# Shaping a minibinder for a Treponema leucine-rich repeat protein

A loop tyrosine is the landmark of this site on a leucine-rich repeat protein from Treponema. The site also includes a hydrophobic patch and a short strand, which the 87-residue starting binder meets with its second helix and third strand. All structures and binding effects described here, however plausible, are computed rather than measured.

Target sequence: MPGCFEGCTKLTAATLKCNYNPAVLYGDVTAFKDVFKGCTSLKNNSVKVPAAQVAAYKAGAGTMGANENWFAAE

Starting binder: SSRVYTVKIKGVKVKLKGFSSAAVKKFRTSVRAIIKSGKVNSVEALMAAALAIAIKIADEIGEPTEAELEPAEGGEEFEEEAEEEES

This is the structural model for those sequences.
Amino acid sequence: MPGCFEGCTKLTAATLKCNYNPAVLYGDVTAFKDVFKGCTSLKNNSVKVPAAQVAAYKAGAGTMGANENWFAAE
Amino acid sequence: SSRVYTVKIKGVKVKLKGFSSAAVKKFRTSVRAIIKSGKVNSVEALMAAALAIAIKIADEIGEPTEAELEPAEGGEEFEEEAEEEES
Repeated sequence: MPGCFEGCTKLTAATLKCNYNPAVLYGDVTAFKDVFKGCTSLKNNSVKVPAAQVAAYKAGAGTMGANENWFAAE
Repeated sequence: SSRVYTVKIKGVKVKLKGFSSAAVKKFRTSVRAIIKSGKVNSVEALMAAALAIAIKIADEIGEPTEAELEPAEGGEEFEEEAEEEES
């Protein structure tokens, strides 16, 4: 199940302790597709990911519907 | 004060802050349905799907929320733990 399509304004922070892996699928699409789409209350550095993965998450921001500046190291 | 719920399901541990008990129950039910669908075949895929569910439910609650997701030992067990963050 790809992410929410509208009005996801209540999530203010997240921590994802995994690699960004666009090859993993939910059904026949990347599991990360649009996962942050519409999350308008996230801010710079509010999505914490493993330090080694920050660049990968930033590169995947478009796929996730995210702003690349949200991602920061734990 | 705010309450943090810990949910462990099929190799993933999720901490949900700002969720009500009813919202956490809905989260667990939705994640179980995703697992039973057979569309999730890795820990990363389950974490991404669980995050999407948490975001959707947070929108329904209407209060600020946070989610933390990580791989966990224990695999297929389902647990809920309520922790209050009072000082």

Substitutions are always in the binder, and each design is made from the best so far, called the parent.

## Design 1

Problem: What does L51Y+P71E do in helix 2 and strand 3?

Solution: It is predicted to weaken binding greatly. Binder L51 lies against target L16, V35 and F36, while P71 grazes target K17. The variant cannot be placed reliably; tyrosine may be too bulky or polar for that patch.

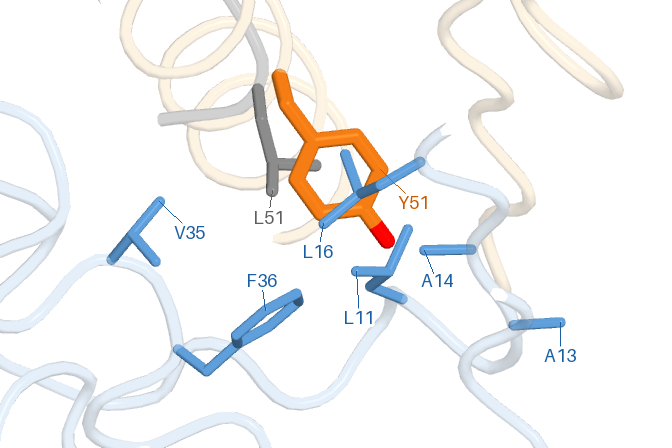
L51Y laid onto the parent's pose near L16, V35 and F36, with the old side chain gray, the new orange and target residues blue. In every panel, a dashed line is a polar contact in that particular model; the text follows the consensus of the predictions, so the two can differ.

## Design 2

Problem: How does L51V+A52K fare in helix 2?

Solution: It scores below the parent. V51 keeps leucine's partners, and K52, like alanine, only brushes the target. Despite new contacts with target T9 and K10, shortening leucine or adding charge beside target V35 may be costly.

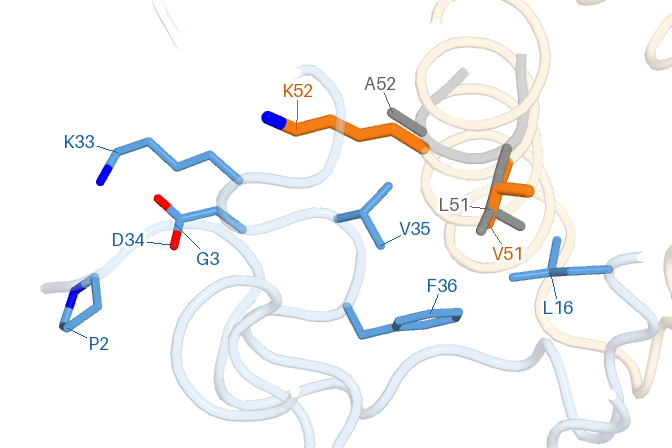
L51V+A52K with target L16, K33, D34, V35 and F36.

## Design 3

Problem: What follows from A45L+E63R, in helix 2 and the next loop?

Solution: The pair is predicted to impair binding. L45 trades target V24 for Y26 and A31, while binder I34 and V40 lose Y26 and K39 loses its backbone hydrogen bond to target G27. Leucine may displace this target loop. Position 63 stays peripheral.

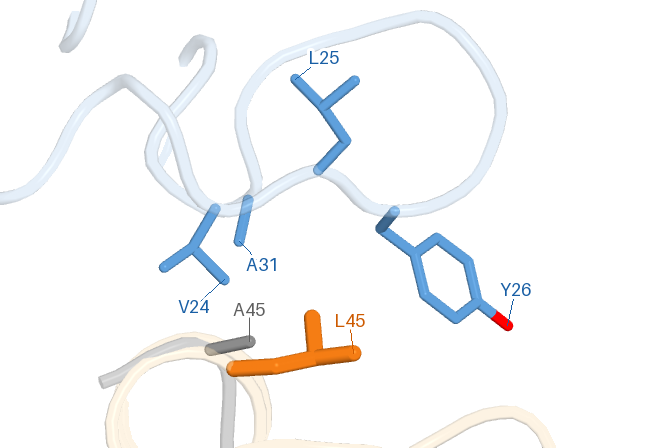
A45L with target V24, Y26 and A31.

## Design 4

Problem: What about E63Y+E70A, in the loop and strand 3?

Solution: This scores below the parent. A70 still touches target K17 but cannot form glutamate's salt bridge. That loss is the likelier cause, since position 63 only skims target K10 either way.

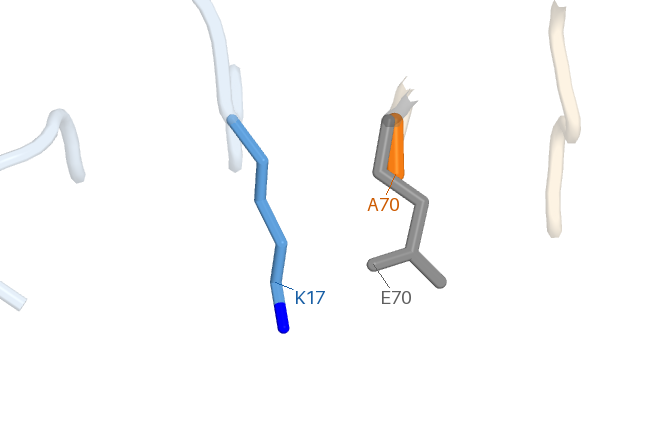
E70A beside target K17.

## Design 5

Problem: How does I55L+A67F affect helix 2 and strand 3?

Solution: It is predicted to weaken binding sharply. L55 gives up target C8 and C39 and gains V35. F67 reaches target A14 and L16 but loses the backbone bond to A13, and binder T65 loses its bonds to target K10. The new shapes may disturb strand pairing.

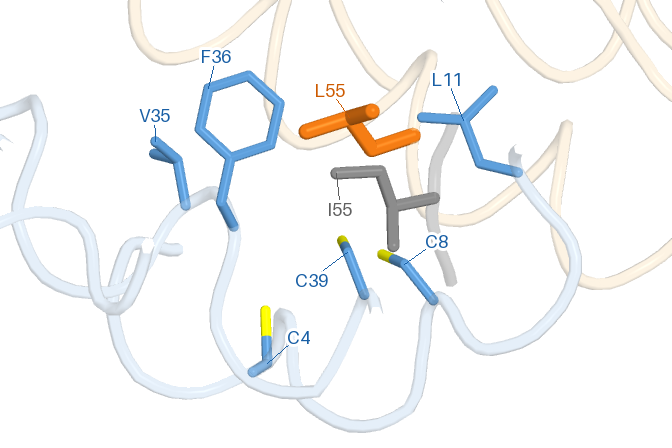
I55L among target C8, L11, V35, F36 and C39.

## Design 6

Problem: What does E63R+E66W bring to the loop and strand 3?

Solution: It scores below the parent. W66 rests on target A13 as glutamate does, and R63 hardly engages target K10. The ring finds no extra partner, and the more positive charge near that lysine may be unfavorable.

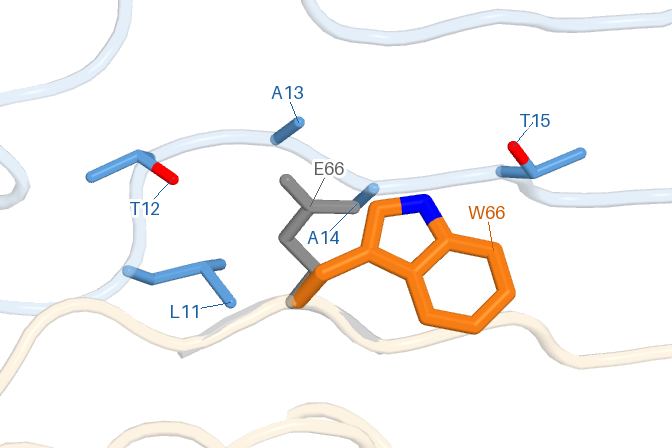
E66W with target T12, A13 and A14.

## Design 7

Problem: How does K39E+A52M, in a loop and helix 2, compare?

Solution: It is predicted to impair binding. M52 gains packing against target P2, G3 and V35. E39 hydrogen-bonds to target Y26 but loses the backbone bond to G27, which may outweigh those gains.

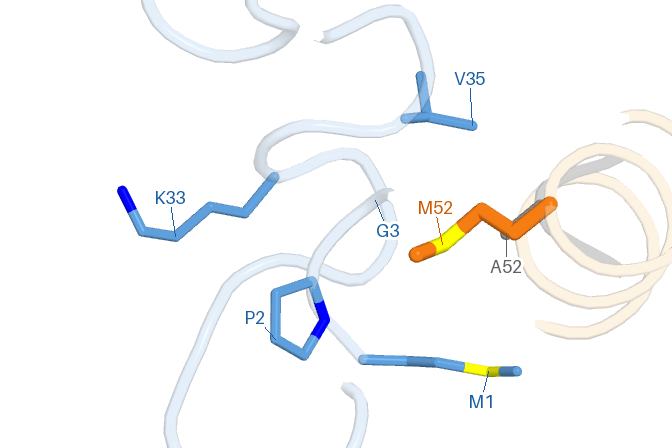
A52M with target P2, G3 and V35.

## Design 8

Problem: What happens with I34F+E66S, in helix 1 and strand 3?

Solution: Binding is predicted to weaken. S66 retains target A13, while F34 keeps target Y26 but leaves M1. Binder V40 loses Y26 and K39 its bond to target G27, suggesting that the larger ring unsettles the tyrosine loop.

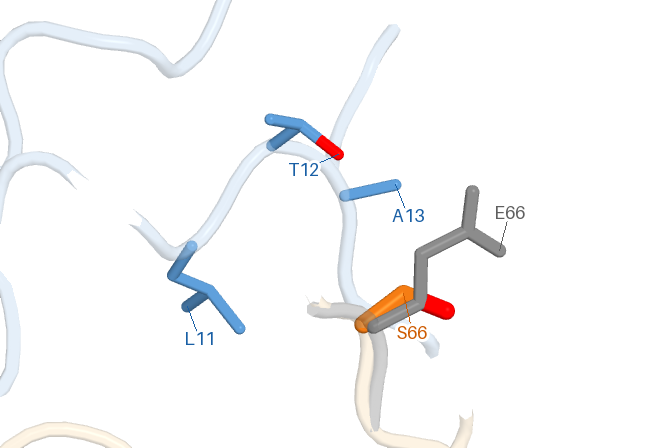
E66S with target L11, T12 and A13.

## Design 9

Problem: What do the tyrosines of I53Y+G62Y do?

Solution: They score far below the parent, with no dependable bound arrangement. In the parent, helix residue I53 and loop residue G62 merely graze target M1 and K10, respectively, so contacts do not explain the result.

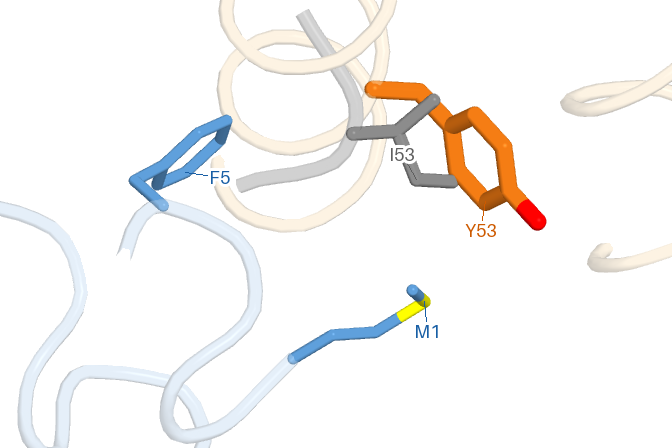
I53Y near target M1 and F5.

## Design 10

Problem: How does A45L+E68G fare across helix 2 and strand 3?

Solution: It is predicted to impair binding severely, and the new contacts are uncertain. Leucine adds bulk where alanine meets target V24. Glycine removes a side chain that touches target T15 and pairs with K17, and its flexibility may loosen the strand.

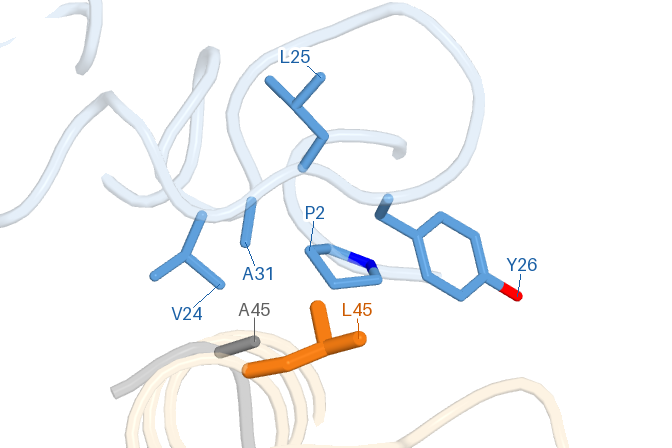
A45L near target V24, L25 and Y26.

## Design 11

Problem: What if A45L+A48V enlarges two alanines in helix 2?

Solution: The design scores below the parent. L45 adds target Y26 and A31, and V48 adds target V35. Yet binder I34, K39 and V40 lose the same loop contacts as in design 3, casting suspicion on the shared A45L.

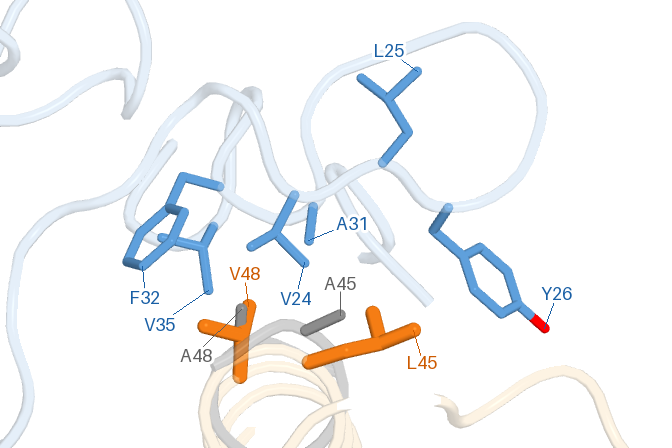
A45L+A48V with target V24, Y26, A31, F32 and V35.

## Design 12

Problem: What comes of the polar helix substitutions A45K+A58Q?

Solution: They are predicted to weaken binding greatly, and no trustworthy complex emerges. Binder A58 scarcely reaches target K10, whereas A45 sits against target V24, where a long, charged lysine may fit poorly.

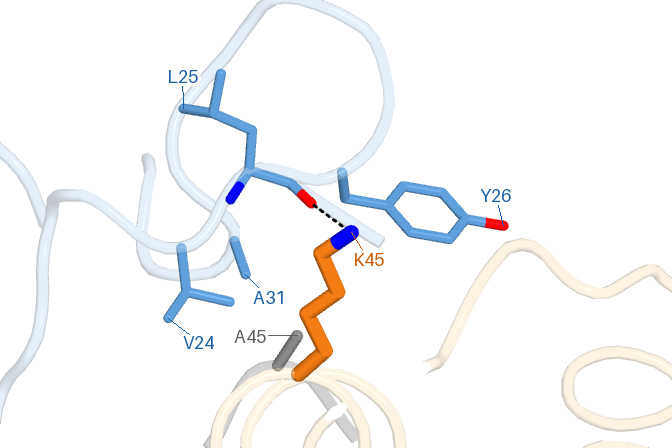
A45K with target V24, Y26 and A31.

## Design 13

Problem: How do the arginines of L51R+E68R compare?

Solution: They score far below the parent, with the binder's placement unresolved. R51 would bring charge into leucine's hydrophobic patch, and R68 would replace attraction to target K17 with repulsion. Either could contribute.

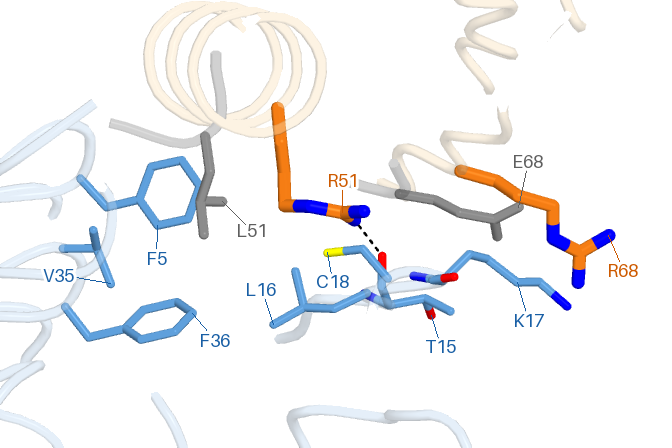
L51R+E68R with target T15, L16, K17, V35 and F36.

## Design 14

Problem: What is the effect of A45M+L69Q in helix 2 and strand 3?

Solution: It is predicted to impair binding heavily, leaving no reliable model of the contacts. Methionine may crowd the area around target V24, and polar glutamine may poorly replace leucine against target L16.

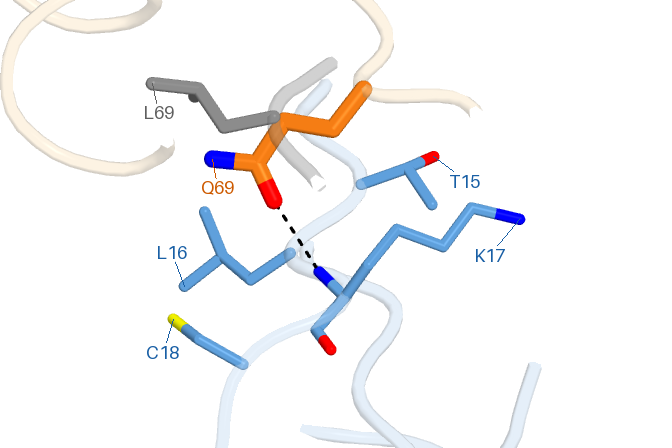
L69Q with target T15, L16 and K17.

## Design 15

Problem: What does I34K+A48R do across helices 1 and 2?

Solution: It scores below the parent. K34 loses close contact with target M1 and Y26. R48 keeps target F32, swaps A31 for Y26 and hydrogen-bonds to the K33 backbone, perhaps too little to repay placing charge on a nonpolar surface.

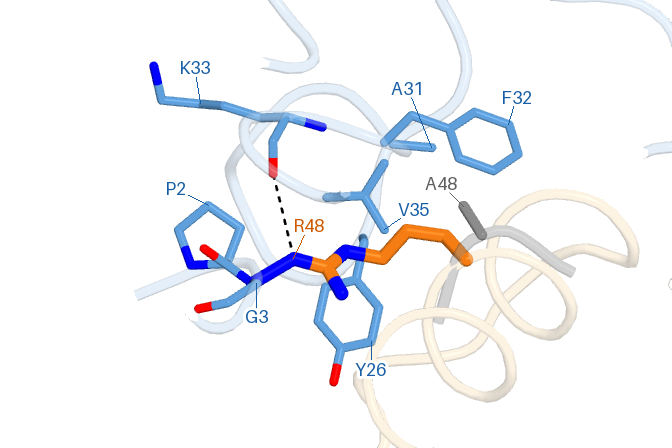
A48R with target Y26, A31, F32 and K33.

## Design 16

Problem: How does strand 3 respond to E66Y+P71E?

Solution: Binding is predicted to weaken markedly. Y66 extends from target A13 to A14 and T15, hydrogen-bonding to the latter, while position 71 stays marginal. However, backbone bonds to target A13 and G27 vanish, and binder L69 stops packing against target L16. The ring's gains may distort the wider fit.

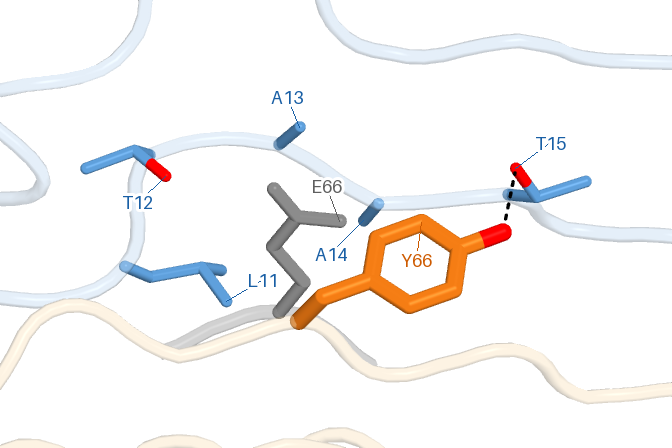
E66Y with target A13, A14 and T15.

## Design 17

Problem: What if A48G+A52L moves bulk along helix 2?

Solution: The result scores below the parent. L52 now leans on target M1 and V35, but G48 nearly loses target A31 and F32. Glycine probably leaves a gap and may destabilize the helix.

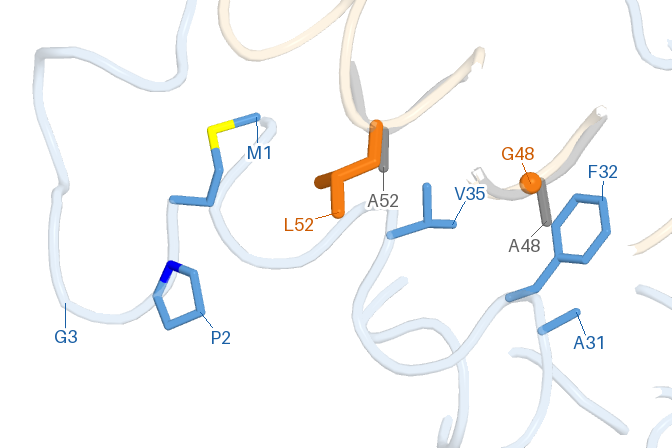
A48G+A52L with target M1, A31, F32 and V35.

## Design 18

Problem: How does I34V+A48I fare across helices 1 and 2?

Solution: It is predicted to strengthen binding and becomes the parent. V34 draws back from target M1 and Y26, while I48 keeps target A31 and F32 and adds V35. Fuller hydrophobic packing is a plausible reason, though neither substitution is tested alone. Valine reaches the same partners in design 11, but there it accompanies A45L.

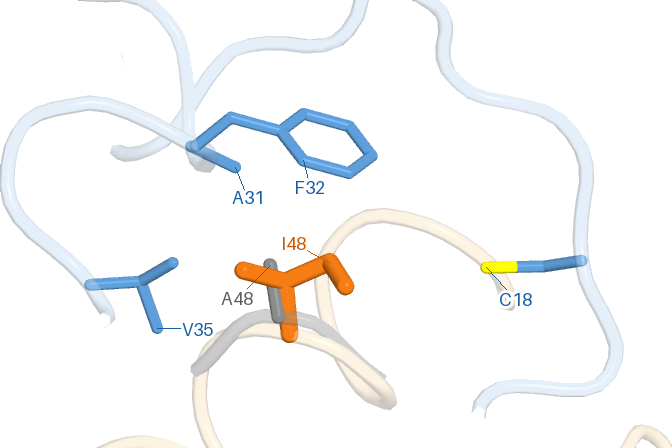
A48I with target A31, F32 and V35.

## Design 19

Problem: What does T65V+E68V do in the loop and strand 3?

Solution: It is predicted to improve binding over the new parent, and both substitutions are kept. V65 loses threonine's side-chain hydrogen bond to target K10, retains its own backbone bonds and gains packing against target L11. V68 keeps target T15 but gives up the K17 salt bridge. Nonpolar contact and valine's preference for strands may more than compensate.

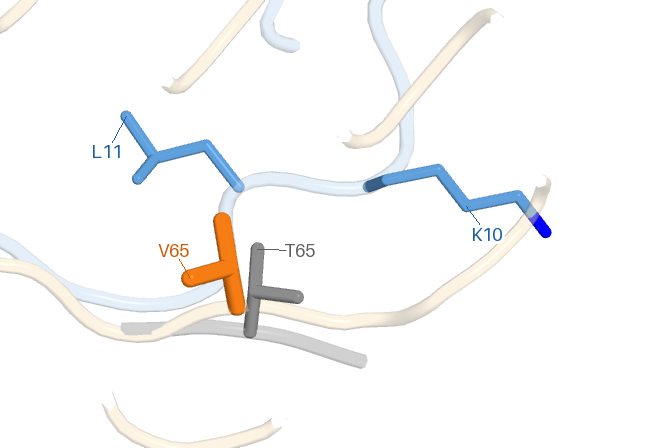
T65V with target K10 and L11.

## The resulting binder

The best design is design 19, carrying I34V+A48I+T65V+E68V. It scores far above the start, and its interface is predicted with confidence.

Final sequence: SSRVYTVKIKGVKVKLKGFSSAAVKKFRTSVRAVIKSGKVNSVEALMIAALAIAIKIADEIGEPVEAVLEPAEGGEEFEEEAEEEES

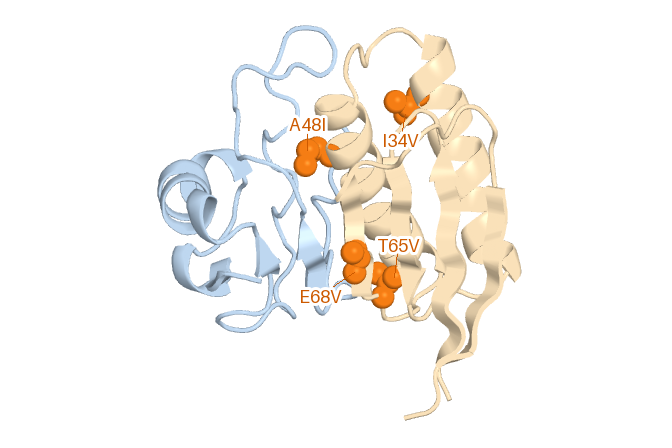
The final complex, with the target pale blue, the binder pale orange and the changed side chains as orange spheres.

## What this target wants

The predictions favor aliphatic side chains on helix 2: I48 against target A31, F32 and V35, L51 against target L16, V35 and F36, and I55 against target C8, L11 and C39. Alongside, binder V65, A67 and L69 make backbone hydrogen bonds along the target from K10 to K17. The favored pattern there is valine at 65 and 68, a small residue at 67, leucine at 69 and an acid at 70 facing target K17. At the tyrosine loop, binder K39, V40 and A49 hold target Y26, with a backbone bond to G27.

Because substitutions come in pairs, individual preferences remain inferences. The predictions argue against enlarging binder A45, placing glycine or charge at 48, and placing tyrosine or charge at 51. They also disfavor extra side-chain contacts that cost backbone hydrogen bonds to the target's strand or tyrosine loop.